Client: The target is an archease domain-containing protein from Chlorobiaceae: MGCVYCLCKGLSNDPLRRFLNMPHRQLDHTADLCFEVTAGSYPELLGEALCAMTEWIGPEWKNSAVERPFRIEAPDRVALLVDLLNEALALSQIYREAYGALSIRSSGEEFIEGAFLGRAISGARNEIKAVTWHGAKVEQRADGSWLAILLMDI

The starting design is a 68-residue minibinder: PPEIDELSREVKEAAKQNISQTEHSWLRRQVRYFKPQYANGSEEDRQIIDNMLIILEEIKQRMYKQRQ

A model of the two together, with the target as the first chain:
Amino acid sequence: MGCVYCLCKGLSNDPLRRFLNMPHRQLDHTADLCFEVTAGSYPELLGEALCAMTEWIGPEWKNSAVERPFRIEAPDRVALLVDLLNEALALSQIYREAYGALSIRSSGEEFIEGAFLGRAISGARNEIKAVTWHGAKVEQRADGSWLAILLMDI
Amino acid sequence: PPEIDELSREVKEAAKQNISQTEHSWLRRQVRYFKPQYANGSEEDRQIIDNMLIILEEIKQRMYKQRQ
Repeated sequence: MGCVYCLCKGLSNDPLRRFLNMPHRQLDHTADLCFEVTAGSYPELLGEALCAMTEWIGPEWKNSAVERPFRIEAPDRVALLVDLLNEALALSQIYREAYGALSIRSSGEEFIEGAFLGRAISGARNEIKAVTWHGAKVEQRADGSWLAILLMDI
Repeated sequence: PPEIDELSREVKEAAKQNISQTEHSWLRRQVRYFKPQYANGSEEDRQIIDNMLIILEEIKQRMYKQRQ
């Protein structure tokens, strides 16, 4: 059993958006969204970033609870965070789910293993096409807290 | 099957180009969407899917190196 990080407040029944499996089409790079996320530790930072992304997406929650396992390997903490969030986007689209918490079984600077915790969804208010590596930052501040800057292609 | 053959061509073409992170993410999600649909399919179809995932992983590693 892993530690659970962040639970999105207001797992609510928001109105009509669809987060569906999509057919082939050209990708669009015309808009960005920027999140600034802080936390007391790197694992908490990962959970807070997930919650911020999910709140923006605005899922229409159903009652079926889900636990979706993952394992991510990446060369540094920035890539690890970006890959984690892109994995959540992919799994959300594939299984029609959204995730409000992160359970970590094990982690290091170059890997994280655990599960996304969330629910099935019937739609979503907003779409995020990708979390980008360009411009993303992860740093530990002088007071020991952690900061991430994330760019989303919408 | 025409849908995975078309997607395979797109993934192979992407490997020859400097695609965006958004294009990579979209291609990867499409391949992963089809993968379970072919779990009981022919070995050839499963191989097409697996080869696309290998190529997409190679593209991702190239993108990591090019961040700097």

What does the site look like?

Consultant: Binder helix 2 runs past target residues E87, A90 and Q93 on a helix, K129 and D153 on strands, and a loop bearing T132 and W133. Binder helix 3 also meets the target's W133, along with P75, A79 and the acidic D76 and D83. All structures and outcomes here are computed predictions, untested by experiment. Each trial makes substitutions in the baseline, the best design so far.

Client: What does R32W do in helix 2?

Consultant: It scores below the baseline. The binder's R32 forms a salt bridge with the target's E87, and with tryptophan the binder cannot be placed reliably. Losing the charge pairing is a plausible cause, but there are no dependable new contacts to inspect.

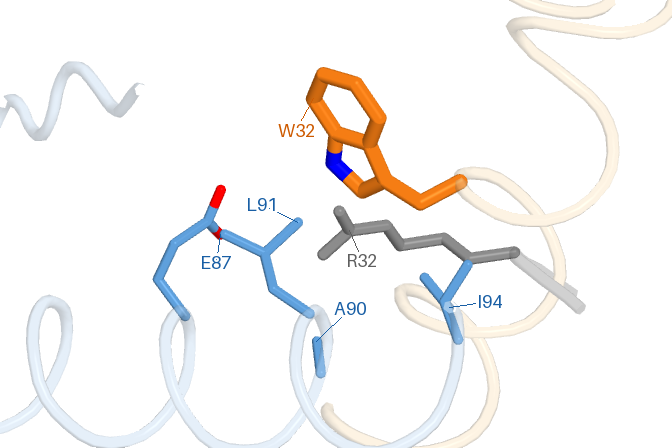
R32W near target E87, A90, L91 and I94, with the old side chain gray, the new one orange and target residues blue. Here and below, any dashes link polar atoms that lie close in one sampled model; the text counts only contacts that most of the models share.

Client: And Y33H in helix 2 with R67D in helix 3?

Consultant: The pair underperforms in silico. Binder position 33 only grazes target I94 either way. R67 pairs with target D76 and rests on W133, whereas D67 packs against and hydrogen-bonds to target H134. The binder shifts, and its Y64 switches hydrogen-bond partner from target D83 to D76. An acid may be unwelcome on this acidic surface, though neither substitution is isolated.

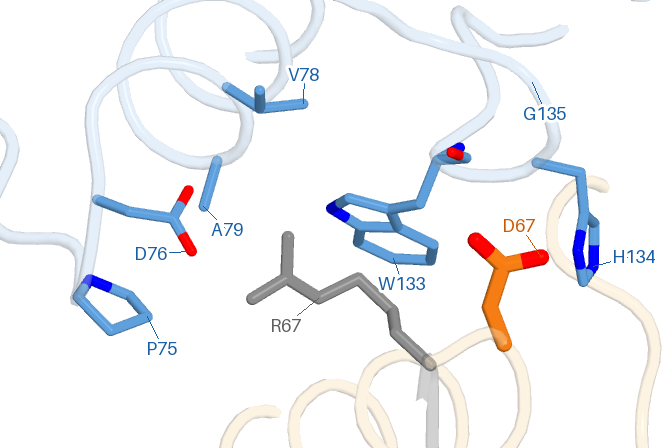
R67D beside target D76, W133 and H134.

Client: What about T22I in helix 2 with Y64I in helix 3?

Consultant: That variant is predicted to bind more weakly, and its placement is uncertain. In the baseline, T22 hydrogen-bonds to target D153, while Y64 hydrogen-bonds to target D83 and lies against P75, A79 and W133. Isoleucine has no hydroxyl for either bond, so either substitution could be responsible.

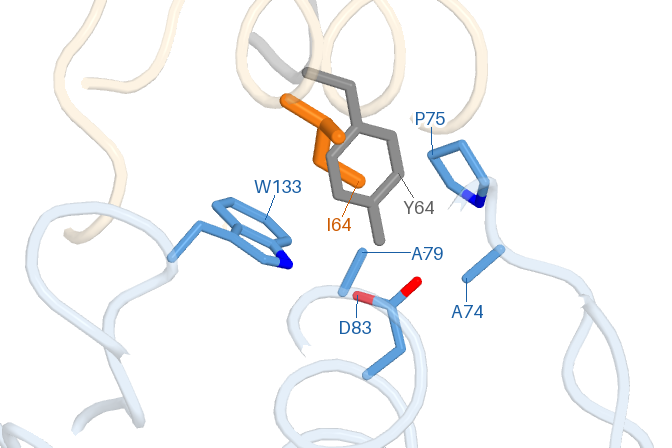
Y64I among target P75, A79, D83 and W133.

Client: How does L7F in helix 1 fare?

Consultant: It scores about level with the baseline and is not kept. Neither side chain has a lasting contact with the target, which fits the result. The binder's R29 stops packing against target Q93, at no evident cost.

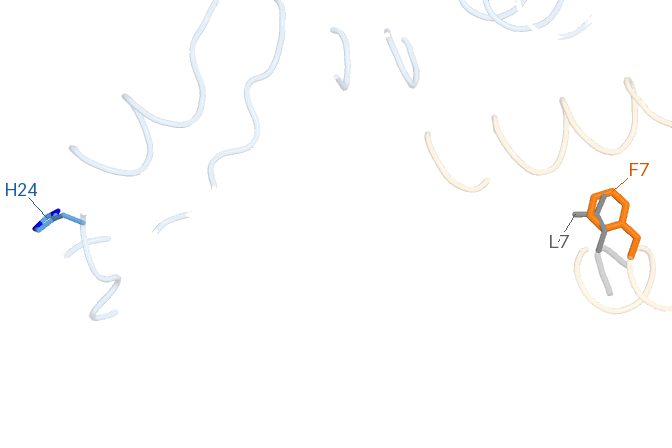
L7F with target H24.

Client: What happens with R29T in helix 2?

Consultant: It is far superior by the score and becomes the baseline. Arginine packs against target A90 and Q93, and hydrogen-bonds to Q93 and the K129 backbone. Threonine gives up those bonds but nestles against A90, Q93 and I94. The binder repositions, and its Q21 gains a hydrogen bond to the backbone of target V131. A short side chain probably lets the helix seat better.

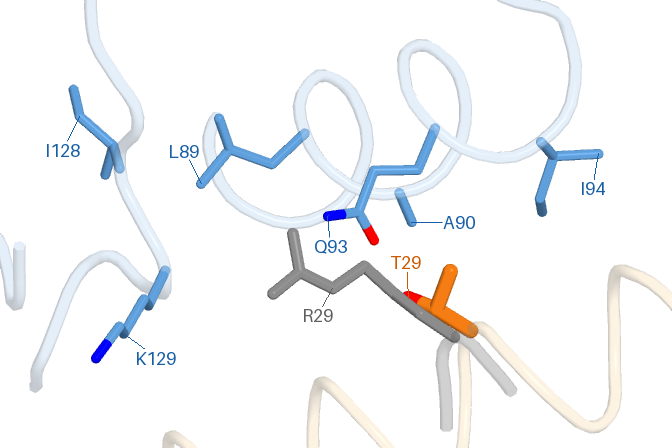
R29T facing target A90, Q93, I94 and K129.

Client: And T29K at that same position?

Consultant: The predicted effect is strongly negative. Lysine keeps target A90 and hydrogen-bonds to Q93, but loses threonine's packing with Q93 and I94. A new contact between binder T22 and target L27 does not compensate. As with arginine, a long, charged side chain seems a poor fit here, even when it makes a hydrogen bond.

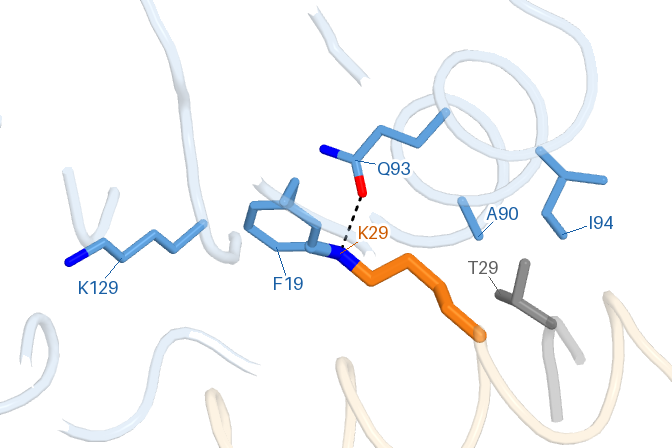
T29K near target A90, Q93 and I94.

Client: What does Q21Y do, early in helix 2?

Consultant: It is inferior by the score. Glutamine hydrogen-bonds to the target backbone at V131 and W133 and lies against T132 and W133. Tyrosine instead packs with target V82, N86 and W133 and bonds to D83. An amide can both donate and accept hydrogen bonds, and seems better matched to this exposed backbone.

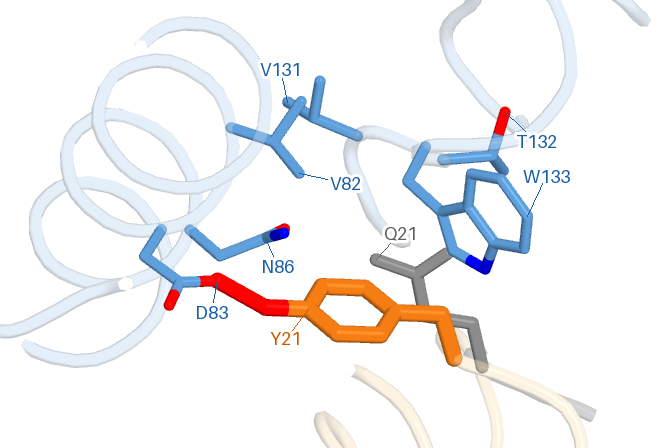
Q21Y among target V82, D83, N86, V131 and W133.

Client: How about T29I together with Y33F?

Consultant: They score far below the baseline. Isoleucine keeps target A90 and Q93 but loses I94. The binder's Y33 packs against I94 in this baseline, while phenylalanine only brushes it. Both positions loosen on the same hydrophobic residue, and this trial alone cannot divide the blame.

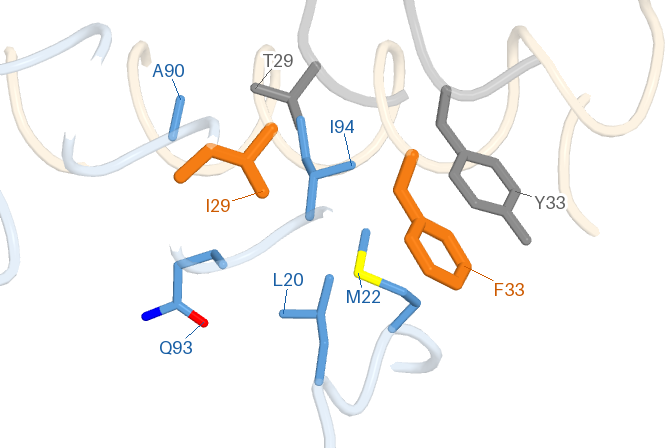
T29I and Y33F near target A90, Q93 and I94.

Client: And R32G with R67M?

Consultant: Binding is predicted to be much weaker. The salt bridges to target E87 and D76 both disappear. Glycine scarcely reaches target I94, methionine keeps the packing with target W133, and binder T29 slips off I94. Lost charge pairing is a likely cause, and glycine may also destabilize the helix, but the individual effects are unresolved.

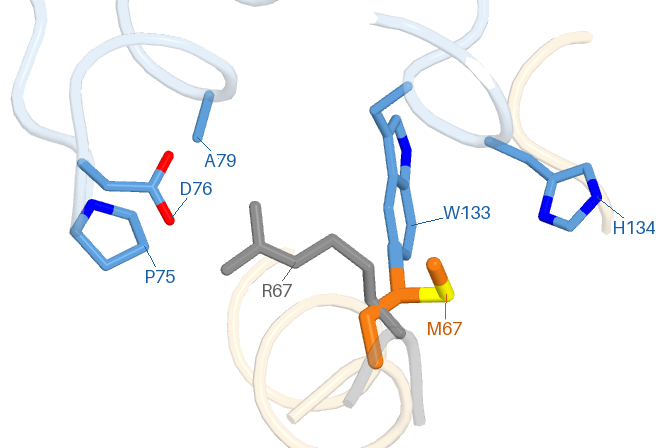
R67M beside target D76 and W133.

Client: What comes of T29V?

Consultant: It underperforms the baseline in silico. Valine retains target A90 and Q93 and loses I94. It is nearly threonine's shape, with a methyl in place of the hydroxyl, so compactness alone appears insufficient. The hydroxyl may matter, although it shows no hydrogen bond to the target.

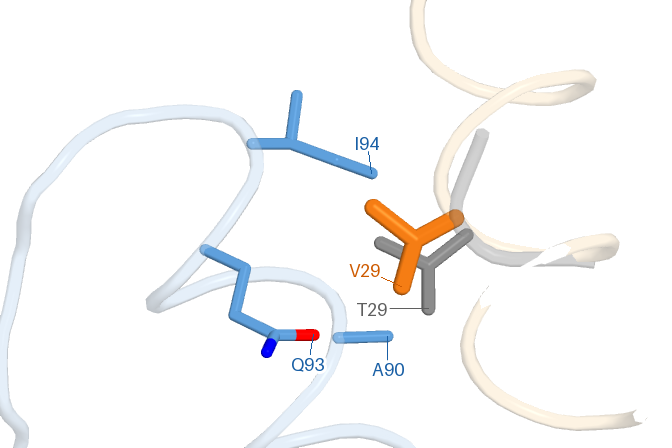
T29V facing target A90, Q93 and I94.

Client: What about R32Y?

Consultant: The predicted effect is large and negative. Tyrosine trades the salt bridge with target E87 for packing against I94. Since tryptophan also does poorly here, the position seems to need its positive charge more than an aromatic surface.

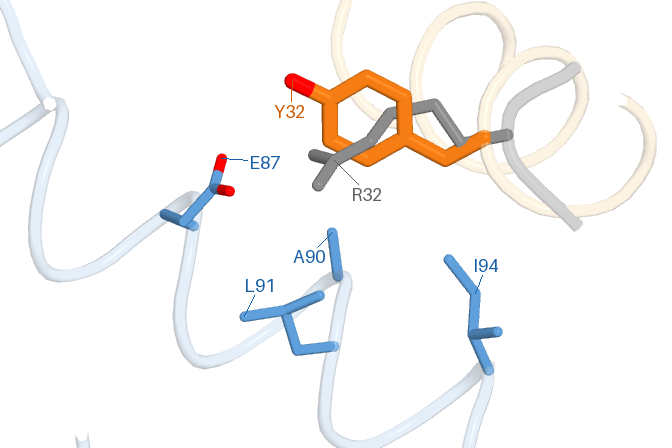
R32Y near target E87 and I94.

Client: And T29I by itself?

Consultant: It scores below the baseline. Like valine, isoleucine holds target A90 and Q93 but not I94. The drop is smaller than when Y33F accompanies it, which suggests that removing the tyrosine hydroxyl has its own cost, at least alongside I29.

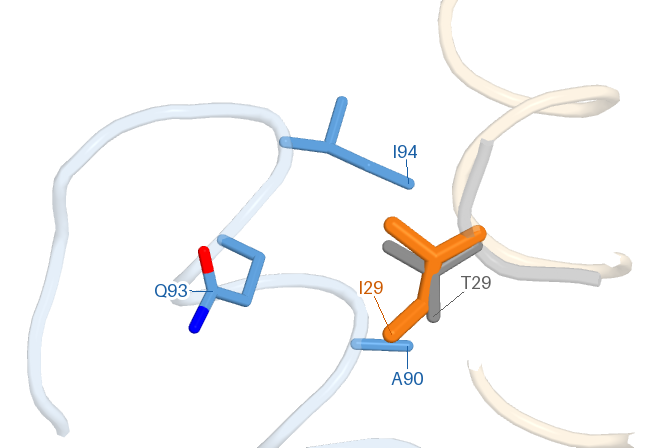
T29I against target A90, Q93 and I94.

Client: How do N18D, in a binder loop, and Q21H do together?

Consultant: They are predicted to weaken binding. Position 18 makes no persistent target contact in either form. Histidine touches and hydrogen-bonds to target W133, but lacks glutamine's backbone bonds to V131 and W133 and its packing with T132. That echoes Q21Y, though a contribution from N18D cannot be excluded.

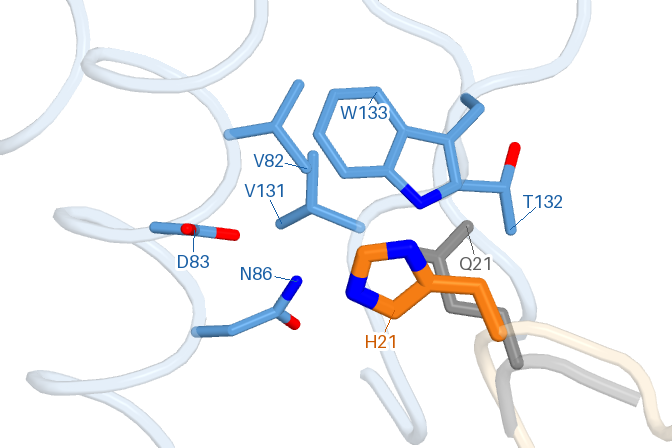
Q21H beside target V131, T132 and W133.

Client: What about R28M in helix 2 with Y64F?

Consultant: That pair is far inferior by the score. The binder's R28 forms a salt bridge with target E87, whereas methionine finds no stable partner. Phenylalanine keeps target P75, A79 and W133 but loses tyrosine's packing and hydrogen bond with D83, and the binder shifts. Each substitution removes a polar link to a target acid, so either or both may account for the drop.

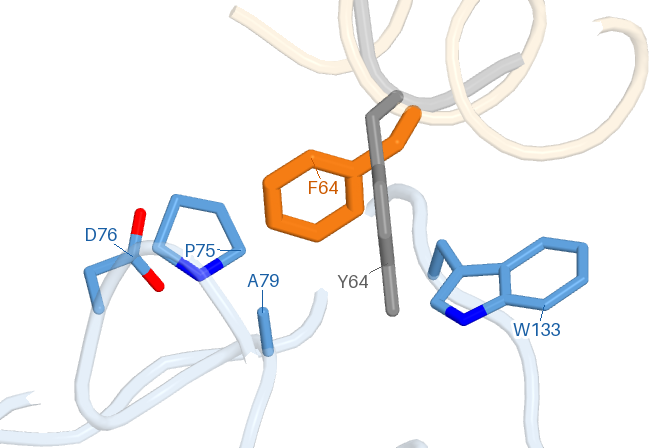
Y64F near target P75, A79 and W133, with the old binder laid onto the new pose.

Client: What does S25F do in helix 2?

Consultant: It is predicted to bind more tightly and becomes the baseline. Serine hardly reaches target N86 and A130, while phenylalanine spreads across N86, L89, A90, Q93, K129 and A130. The ring appears to fill space between the target's helix and strand, outweighing the loss of binder T29's contact with Q93.

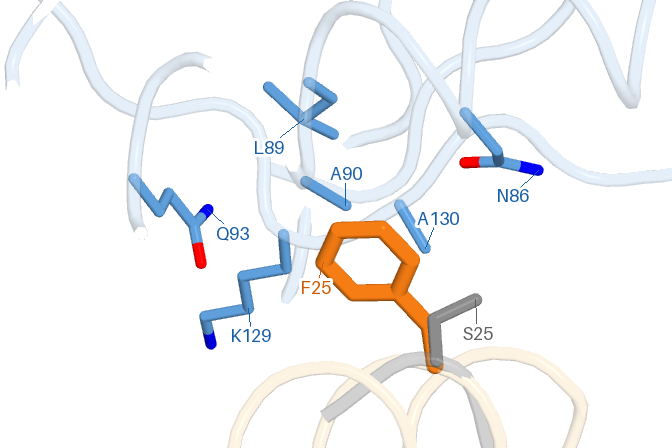
S25F among target N86, L89, A90, Q93, K129 and A130.

Client: And V31A with P36V, both in helix 2?

Consultant: Together they outperform the baseline in silico, and both are carried forward. Position 31 has no regular target contact before or after, while V36 reaches target Y95, which proline does not. Nearby packing rearranges: binder T29 regains target Q93 and loses I94, binder Y33 picks up I94, and binder F25 loses Q93. The added hydrophobic contact may help, as may replacing a helix-disrupting proline or adding helix-favoring alanine. Neither substitution can be credited alone.

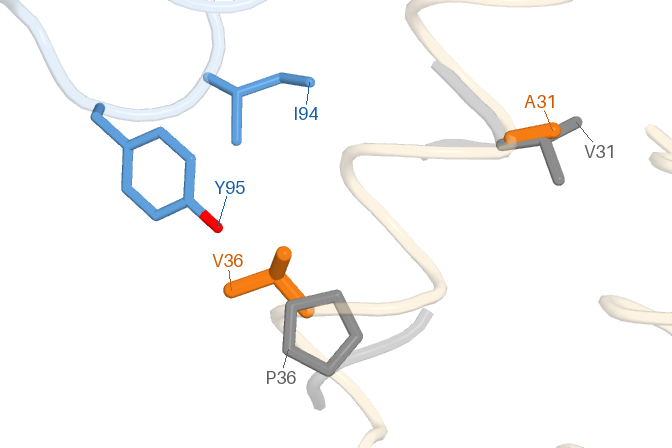
P36V and V31A with target I94 and Y95.

Client: How does T29I fare on this baseline?

Consultant: Its predicted effect is negative again. Both threonine and isoleucine pack against target A90 and Q93, and binder W26 even gains a hydrogen bond to the target's K129 backbone. The contacts do not explain this result, and it suggests that losing I94 is not the whole reason for the earlier drops.

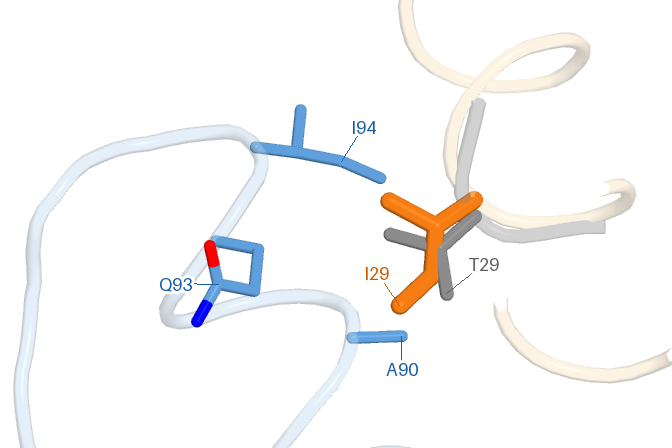
T29I near target A90, Q93 and I94.

Client: What about R67Y?

Consultant: It is roughly even by the score, so the baseline keeps arginine. Tyrosine loses the salt bridge to target D76 but still lies against W133. Binder Y64 adjusts, gaining a hydrogen bond to the target's E73 backbone and packing with A74 and D83 while leaving A79. Either that salt bridge is dispensable or these gains offset it.

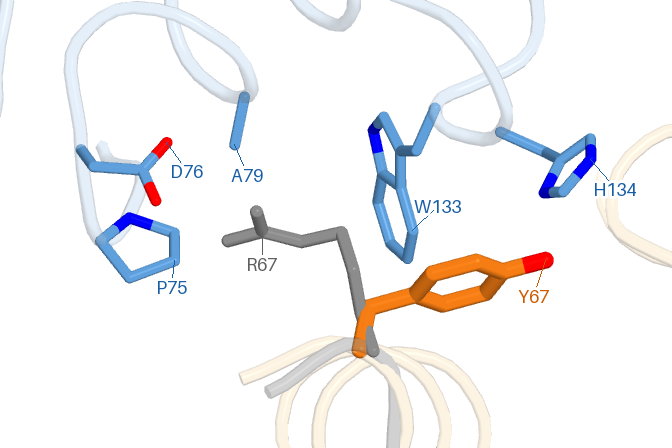
R67Y beside target D76 and W133.

Client: Which design is best overall?

Consultant: The one carrying S25F, R29T, V31A and P36V, which scores far above the start and has a confidently predicted interface: PPEIDELSREVKEAAKQNISQTEHFWLRTQARYFKVQYANGSEEDRQIIDNMLIILEEIKQRMYKQRQ

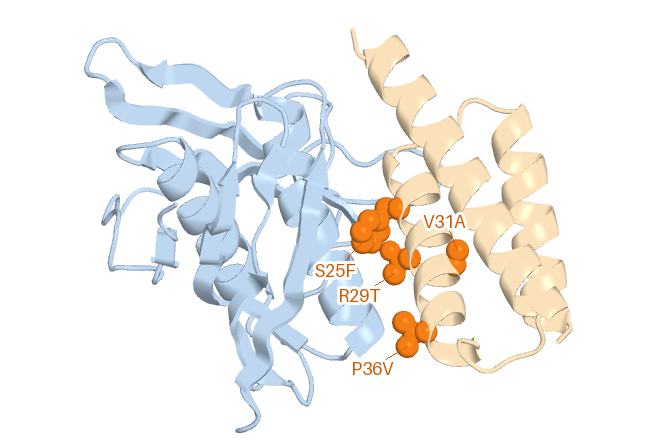
The final complex, with the target pale blue, the binder pale orange and the side chains changed by S25F, R29T, V31A and P36V as orange spheres.

Client: So what does this target want from a binder?

Consultant: The predictions favor a helix 2 with bulk in particular places: phenylalanine at 25, between the target's helix and strand, and a small threonine at 29, against target A90 and Q93. They favor glutamine at 21 for the target backbone around W133, and arginine at 32 for target E87.

Other preferences rest on paired substitutions and are less certain. These are R28 for target E87, the hydroxyls of T22 and Y64 for target D153 and D83, Y33 against target I94, and V36 against target Y95, accompanied by A31. Binder K60 pairs with target D83 and binder M63 covers W133, but neither is varied. Position 67 accepts arginine or tyrosine against the target's W133.

The predictions disfavor long, charged side chains at binder position 29, and to a lesser degree valine or isoleucine. They also argue against aromatic rings at 21 or 32, and against stripping away several partners of the target's acidic residues at once.